An antibody Fv against a bacterial DUF2188 domain

The antibody covered a patch of short strands and connecting loops on a bacterial DUF2188 domain-containing protein. This surface was largely polar, with lysine, arginine and amide side chains set among glycines and a few hydrophobic residues.

The target sequence: MAKKTSSSKGNTRHVVPHSDGWANKKGGAERASSVYSTKREAEAAAREQSKREGSELVVHGQNGQIQRKDSHGNDPRNIKG

The starting Fv: VH: QVQLVQSGAEVKKPGSSVKVSCKASGGSLSYQAVSWVRQAPGQGLEWMGWIIPILGVTNYAQKFQGRVIITADESSNTAYMELNSLKSEDTAVYYCAKPAPPKSRGYPLEEIGGFAIWGQGTMVTVSS VL: DIVLTQTPLSLPVSLGDQASISCRSSQSLVDDDGDTLLHWYLQKPGQSPKLLIYKVSNRFSGVPDRFSGSGSGTDFTLKISRVEAEDLGVYFCSQDDSGTPYTFGAGTKLELK

This is the structural model for those sequences.
Amino acid sequence: MAKKTSSSKGNTRHVVPHSDGWANKKGGAERASSVYSTKREAEAAAREQSKREGSELVVHGQNGQIQRKDSHGNDPRNIKG
Amino acid sequence: QVQLVQSGAEVKKPGSSVKVSCKASGGSLSYQAVSWVRQAPGQGLEWMGWIIPILGVTNYAQKFQGRVIITADESSNTAYMELNSLKSEDTAVYYCAKPAPPKSRGYPLEEIGGFAIWGQGTMVTVSS
Amino acid sequence: DIVLTQTPLSLPVSLGDQASISCRSSQSLVDDDGDTLLHWYLQKPGQSPKLLIYKVSNRFSGVPDRFSGSGSGTDFTLKISRVEAEDLGVYFCSQDDSGTPYTFGAGTKLELK
Repeated sequence: MAKKTSSSKGNTRHVVPHSDGWANKKGGAERASSVYSTKREAEAAAREQSKREGSELVVHGQNGQIQRKDSHGNDPRNIKG
Repeated sequence: QVQLVQSGAEVKKPGSSVKVSCKASGGSLSYQAVSWVRQAPGQGLEWMGWIIPILGVTNYAQKFQGRVIITADESSNTAYMELNSLKSEDTAVYYCAKPAPPKSRGYPLEEIGGFAIWGQGTMVTVSS
Repeated sequence: DIVLTQTPLSLPVSLGDQASISCRSSQSLVDDDGDTLLHWYLQKPGQSPKLLIYKVSNRFSGVPDRFSGSGSGTDFTLKISRVEAEDLGVYFCSQDDSGTPYTFGAGTKLELK
């Protein structure tokens, strides 16, 4: 029986615009985990980290809107199986 | 259905500040960007900036940089726009707006685009 | 900033007419994913804008099929095949291309002759 730790902020990983390019940032964090000059680099880093964390990857465009989301197959119904 | 409800109309003097609220119901503001857009009487729409509430990340239109502060309070599910050093040219209706929640099966999931959900608007009148 | 130029600024019609509104962008509208982020809104008097068409040609939920959008690059068009009274108001195009802030056209007022 797994213990769940509830946090509305702690289970998303984001790719967002940053003054120095693009940030890989955990939801709820004050600082970015890493910053890259290109979106592609930031997304690759964020995707790898979100898979390890089991977090939902959320990729934003320069306009702030979500371009894609990925739970990496981590659907609660699949876990109950 | 997500709804955005804004604070009431305000009358301000030049040089003062205004802070308009935008409370969401029927859904969380968490990771979708919330934008502020204004409309002077009889004129078009002007984007001011956005915030991604869970991140606190903002982006401001250059025209408003240094005068606008956009914030969000996740515990109250509310976004705010503060405009400082008000001038008569700032007389406008101020809207908050956001895209519809992503509705897609499978991967990848994306927003459809555009501002599908708008607040009712807040009239701010700046006059001496 | 990307300038969106709408024509005409006023479009008088009779009910049942076809209507066509143009939006021209000062530069090509393609984001880093290959989408064209050009949208259309209708604003009726005293109301907030309502999204009609997103990404050039996609009708938003609940928008009647008499509304259609088209275009590419810098030239975009909104068409209404048969104008009804509820269609009157001001139409705005907007863009949110990934490299620039959101901008809006000046609006086209669709009004009765």

Residues were numbered sequentially along each chain, without an antibody numbering scheme. All structures and binding effects were computed, and none was measured. Each design was compared with the parent, meaning the best design up to that point.

Aspartate in place of heavy-chain Tyr31 was predicted to improve binding. The tyrosine had rested against target His14, Ile66 and Lys69, hydrogen-bonding to the lysine. Aspartate kept the Ile66 contact and formed a salt bridge with Lys69, which probably outweighed its proximity to the like charge of target Glu56. This design became the parent.

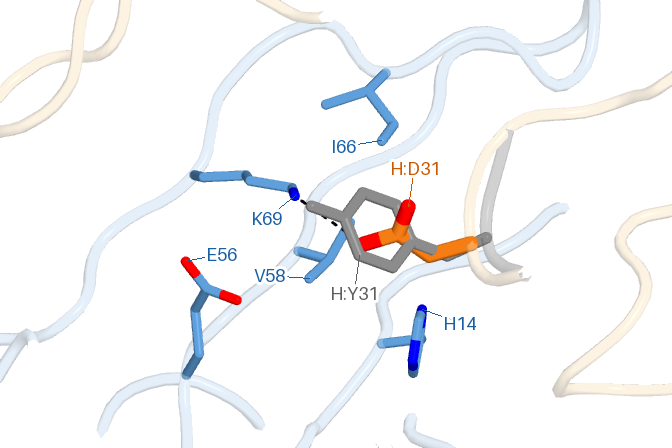
Heavy-chain Tyr31 (gray, old) and aspartate (orange, new) are shown with target His14, Glu56, Ile66 and Lys69 (blue). Each close-up shows one of several predicted models, with close polar atoms joined by dashes; the description keeps to bonds found in a majority of the models.

Tyrosine in place of heavy-chain Glu111 was predicted to be neutral and was not kept. The ring still touched target Ile66 but gave up the glutamate's contact with target Gln67, including a hydrogen bond to its backbone.

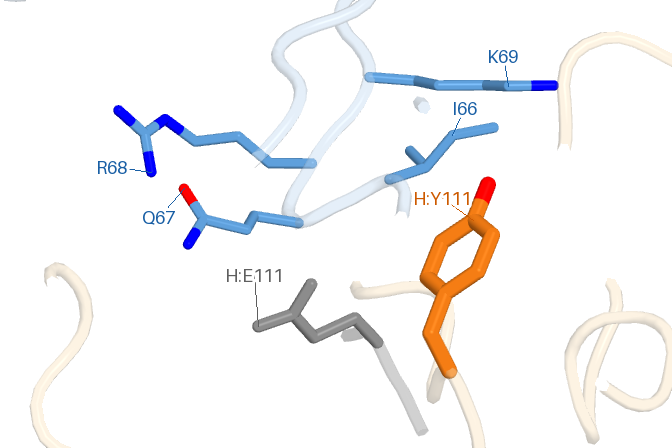
Tyrosine replaces heavy-chain Glu111 near target Ile66, Gln67, Arg68 and Lys69.

With asparagine in place of light-chain Asp33, the design came out ahead in the prediction and became the parent. A salt bridge to target Arg68 gave way to packing against target Gln67. Meanwhile, heavy-chain Leu109 and Glu111 gained backbone hydrogen bonds with target Lys69 and Ile66, respectively. Better pairing with this stretch of the target may have repaid the lost charge pair.

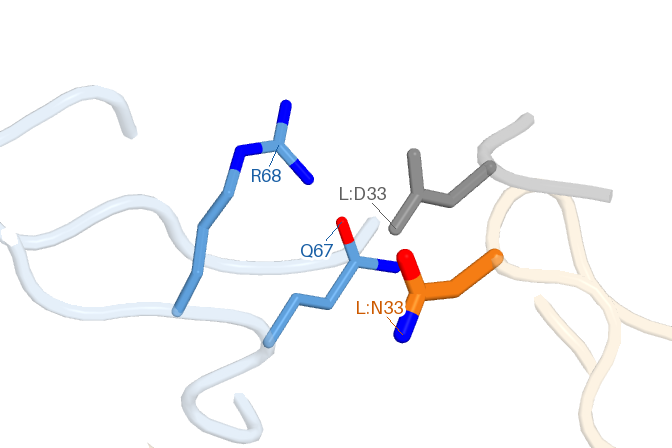
Asparagine replaces light-chain Asp33 near target Gln67 and Arg68.

Valine in place of heavy-chain Ile54, together with glycine in place of heavy-chain Arg105, was predicted to be tolerated, and the parent stood. Valine preserved both the packing on target Gly27 and the backbone hydrogen bond with target Gly28. Position 105 made no lasting contact in either form.

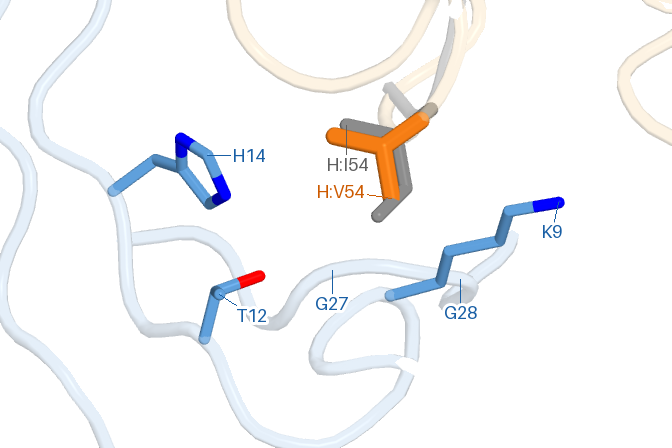
Valine replaces heavy-chain Ile54 near target His14, Gly27 and Gly28.

Glycine in place of heavy-chain Leu55 was predicted to impair binding severely. Leucine had lain against target His14, Val16 and Lys25, with its backbone hydrogen-bonded to the lysine. The variant could not be placed reliably on the target, so its contacts were unknown. Removing the side chain presumably uncovered this patch and loosened the loop.

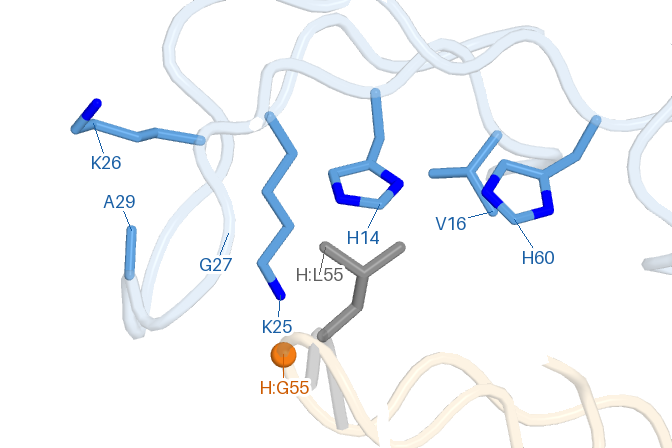
Glycine in place of heavy-chain Leu55 is laid onto the parent's pose near target His14, Val16 and Lys25.

Valine in place of heavy-chain Ile54, paired with proline in place of light-chain Ser98, came out far behind in the prediction. Valine kept its bond to target Gly28 but left Gly27, and proline only grazed target Gln62, where serine had packed. The backbone bond between heavy-chain Leu109 and target Lys69 also disappeared. Since valine had been tolerated earlier, proline's rigid backbone was the likelier cause, though it was not tested alone.

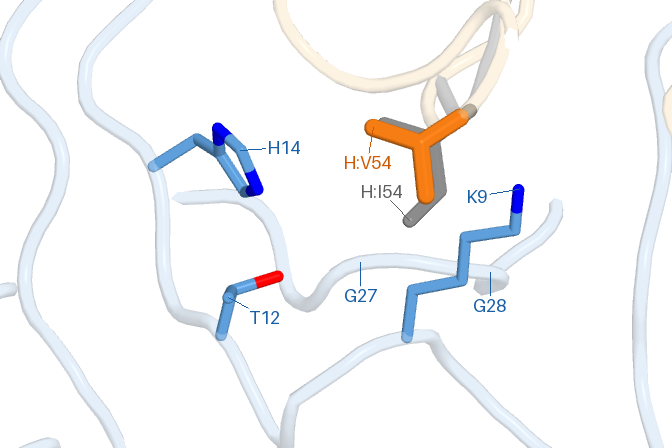
Valine replaces heavy-chain Ile54 near target Thr12, Gly27 and Gly28.

Leucine in place of heavy-chain Lys103 made no clear predicted difference and was set aside. Neither residue engaged the target steadily, so the charge there apparently mattered little.

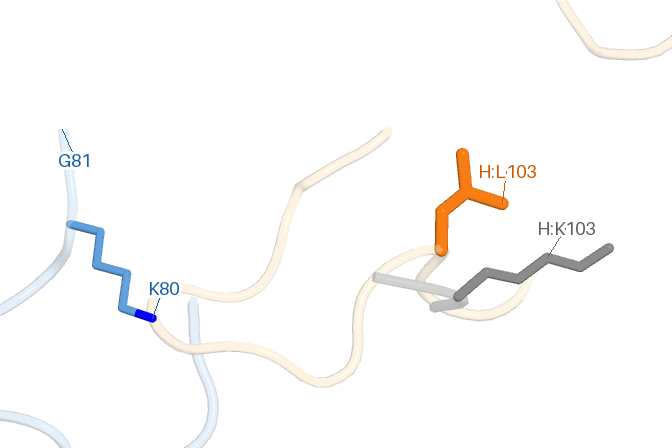
Leucine replaces heavy-chain Lys103, drawn with target Lys80 and Gly81.

Methionine in place of heavy-chain Leu55, with alanine in place of heavy-chain Gly106, was computed to be strongly unfavorable. Methionine retained target His14 and Lys25 but missed Val16. Alanine brushed target Asp75 and Arg77, where glycine had made no steady contact, and heavy-chain Glu111 lost a backbone bond with target Ile66. Poorer coverage of Val16 or a constrained loop at 106 could each have been responsible.

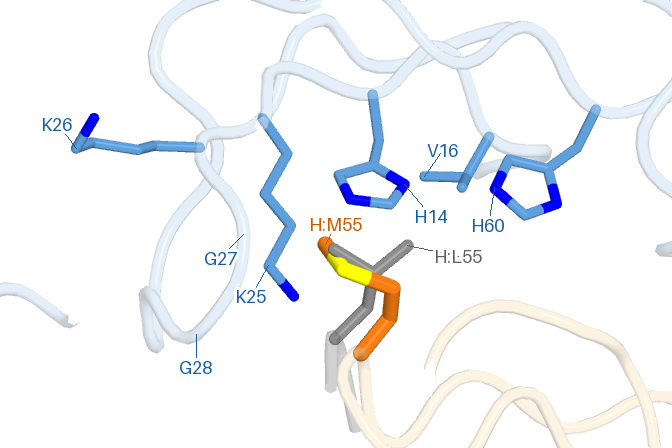
Methionine replaces heavy-chain Leu55 near target His14, Val16 and Lys25.

Lysine in place of light-chain Ser98 was predicted to be neutral, leaving the parent unchanged. Contact with target Gln62 faded, and heavy-chain Leu109 lost its backbone bond with target Lys69, suggesting that neither interaction was essential.

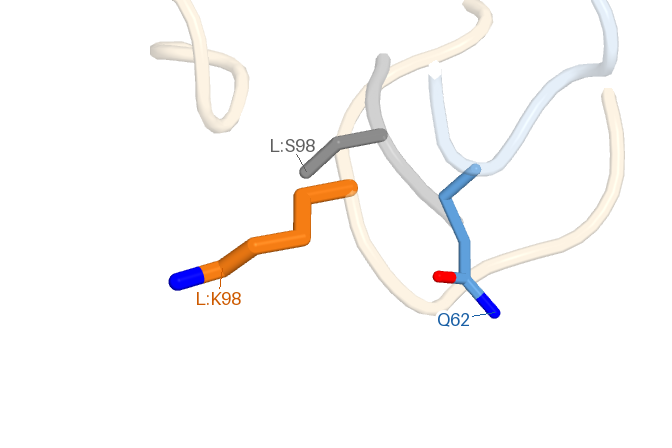
Lysine replaces light-chain Ser98 near target Gln62.

Threonine in place of heavy-chain Ser104 and phenylalanine in place of light-chain Leu37 were together predicted to be deleterious. Position 104 stayed clear of the target, and the ring, like leucine, only skimmed target Gln65. However, light-chain Asp32 lost its salt bridge to target Lys39 and its hydrogen bond to target Gln67. The bulkier residue may have displaced that loop, although the changes were not separated.

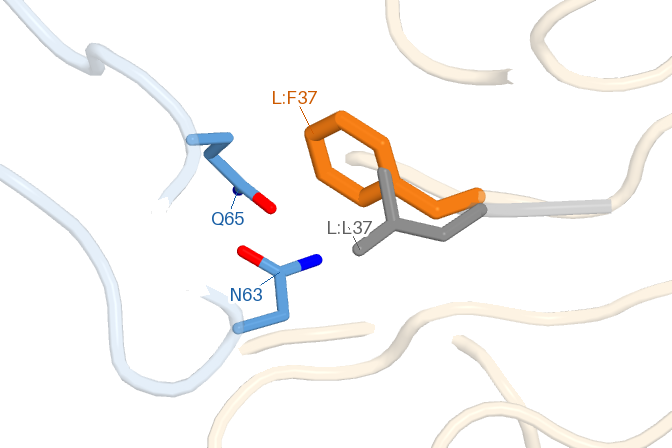
Phenylalanine replaces light-chain Leu37 near target Asn63 and Gln65.

Arginine in place of heavy-chain Gly106, combined with phenylalanine in place of heavy-chain Leu109, came out behind in the prediction. Arginine made only glancing contact with target Arg77 and Asn78. Phenylalanine lay against target Ile66, abandoning leucine's packing and backbone bond with target Lys69, while heavy-chain Glu111 and light-chain Asp96 also lost backbone bonds. Either change might have shifted the loop.

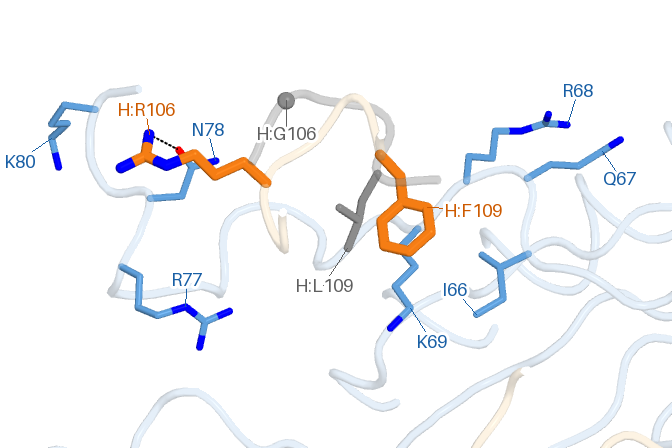
Phenylalanine and arginine replace heavy-chain Leu109 and Gly106 near target Ile66, Lys69, Arg77 and Asn78.

Glutamine in place of heavy-chain Glu111 was predicted to be tolerated but was not adopted. It still packed against target Ile66, while losing the hydrogen bonds to that residue and the contact with target Gln65. The acidic group seemed dispensable.

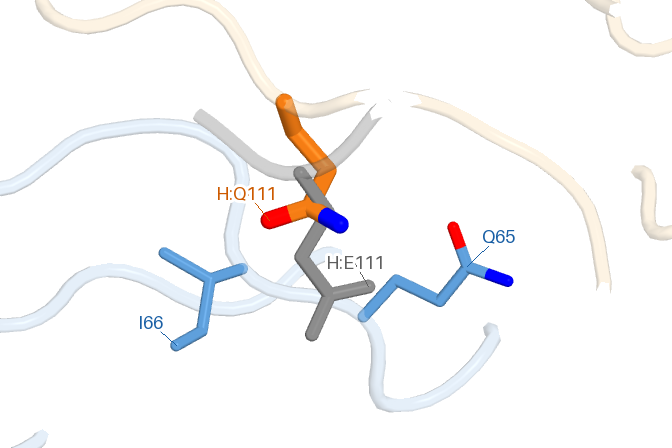
Glutamine replaces heavy-chain Glu111 near target Gln65 and Ile66.

Phenylalanine in place of heavy-chain Trp50, alongside valine in place of light-chain Gly99, was predicted to impair binding. Phenylalanine still covered target Asn63 and Gly64 but, having no ring NH, lost tryptophan's hydrogen bond to the Asn63 backbone. Position 99 remained at the fringe of target Gln62. The missing bond was a plausible cause, though valine could also have strained its loop.

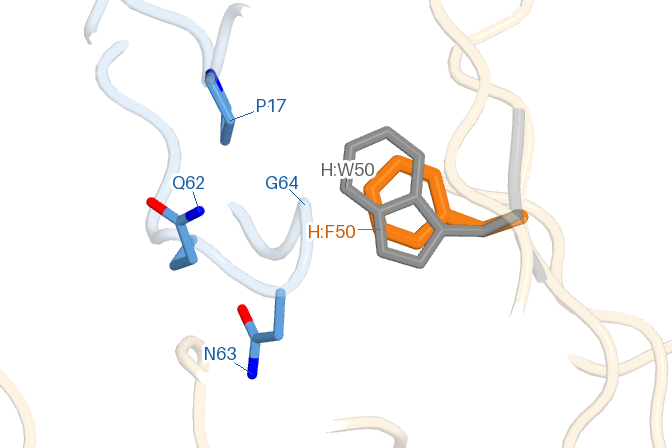
Phenylalanine replaces heavy-chain Trp50 near target Pro17, Asn63 and Gly64.

With proline in place of heavy-chain Leu55, the design came out level in the prediction, and the parent remained. Proline reproduced leucine's contacts with target His14, Val16 and Lys25, including the backbone bond. Heavy-chain Ile54 lost its bond to target Gly28, while heavy-chain Leu109 gained one to target Arg68. A compact nonpolar ring apparently covered the patch well enough.

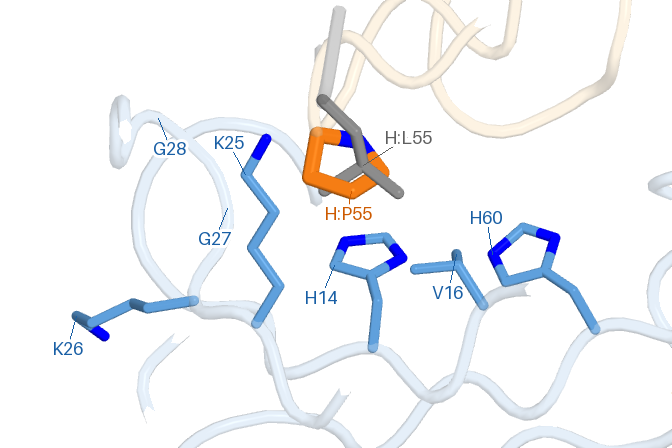
Proline replaces heavy-chain Leu55 near target His14, Val16 and Lys25.

Threonine in place of heavy-chain Ser28, with tyrosine in place of heavy-chain Glu111, was predicted to be advantageous, and this design became the parent. Position 28 made no steady contact. Tyrosine surrendered the hydrogen bonds to target Ile66 but spread across Ile66, Gln67 and Lys69, and light-chain Tyr102 gained a bond to target Gln65. Broader packing might explain the gain. Yet tyrosine alone had been neutral before light-chain Asn33 was present, so the credit could not be assigned to one change.

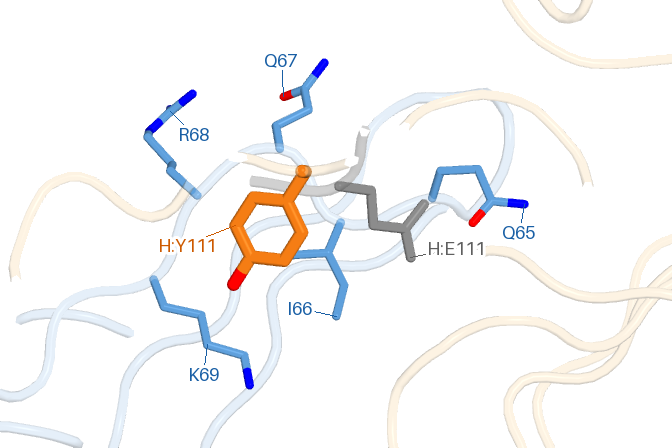
Tyrosine replaces heavy-chain Glu111 near target Gln65, Ile66, Gln67 and Lys69.

Isoleucine in place of heavy-chain Pro99 was predicted to be severely damaging. Both residues packed against target Gln65, so the local contact explained little. Farther away, despite some new contacts, heavy-chain Ile54 let go of target Gly27 and Gly28, and heavy-chain Leu55 left target Val16. Proline may have held a loop shape that seated the whole antibody.

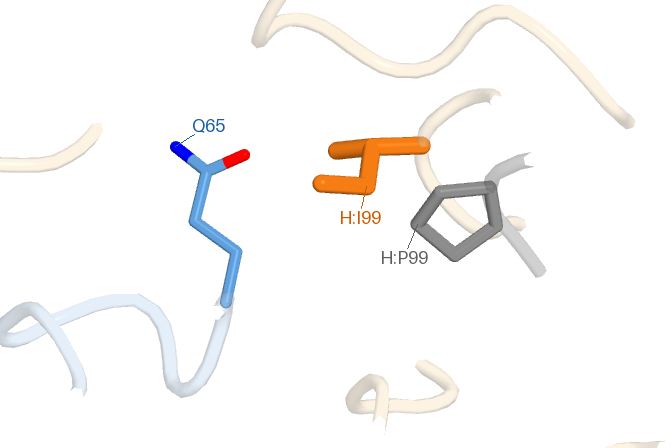
Isoleucine replaces heavy-chain Pro99 near target Gln65.

Valine in place of light-chain Tyr102 fell far behind in the prediction. Tyrosine had packed against target Asn63 and hydrogen-bonded to both its backbone and target Gln65. Valine made no lasting contact, probably because it lacked both the reach and the hydroxyl.

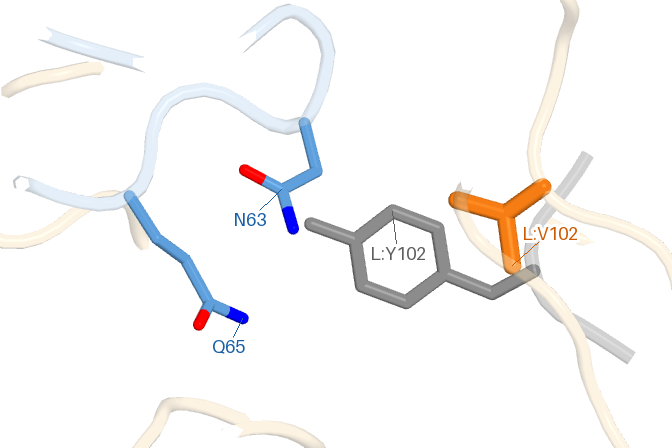
Valine replaces light-chain Tyr102 near target Asn63 and Gln65.

Glycine in place of light-chain Ser98 was predicted to be neutral and was not retained. Both residues merely brushed target Gln62, so there was little to lose.

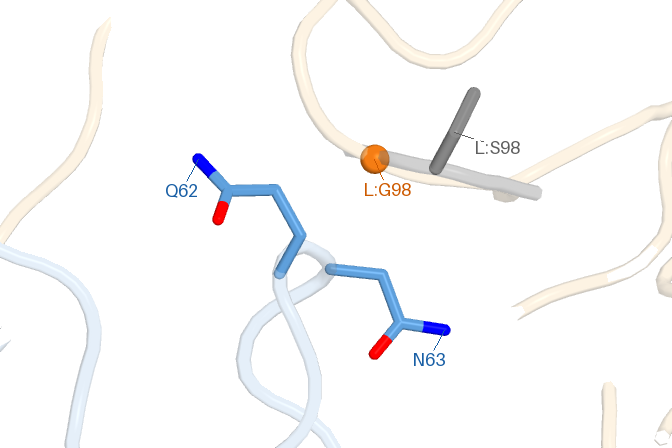
Glycine replaces light-chain Ser98 near target Gln62 and Asn63.

The best design carried heavy-chain Thr28, Asp31 and Tyr111 and light-chain Asn33. It came out far ahead of the starting Fv in the prediction, with a confidently modelled interface.

Its sequence: VH: QVQLVQSGAEVKKPGSSVKVSCKASGGTLSDQAVSWVRQAPGQGLEWMGWIIPILGVTNYAQKFQGRVIITADESSNTAYMELNSLKSEDTAVYYCAKPAPPKSRGYPLEYIGGFAIWGQGTMVTVSS VL: DIVLTQTPLSLPVSLGDQASISCRSSQSLVDDNGDTLLHWYLQKPGQSPKLLIYKVSNRFSGVPDRFSGSGSGTDFTLKISRVEAEDLGVYFCSQDDSGTPYTFGAGTKLELK

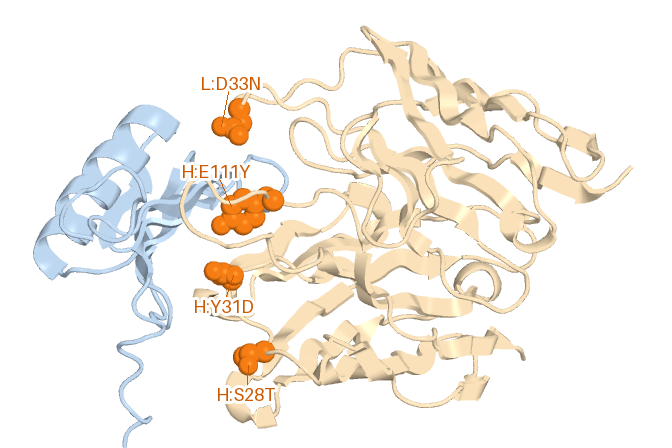
The final complex is shown with the target in pale blue, the binder in pale orange and the changed side chains as orange spheres.

The predictions favored aromatic residues able to hydrogen-bond to the target loop from Asn63 to Gln65, namely light-chain Tyr102 and, less certainly, heavy-chain Trp50. They favored leucine or proline at heavy-chain 55 over target His14, Val16 and Lys25, and proline at heavy-chain 99. Along target Ile66 to Lys69, they favored aspartate at heavy-chain 31, a neutral amide at light-chain 33 and, in the final combination, tyrosine at heavy-chain 111. Light-chain Asp32 paired with target Lys39 in the best design.

The changes to avoid, by these predictions, were glycine at heavy-chain 55, isoleucine at heavy-chain 99 and valine at light-chain 102. Proline at light-chain 98, phenylalanine at light-chain 37 or heavy-chain 109, methionine at heavy-chain 55 and replacements for heavy-chain Gly106 were suspect, having appeared only in unfavorable pairs.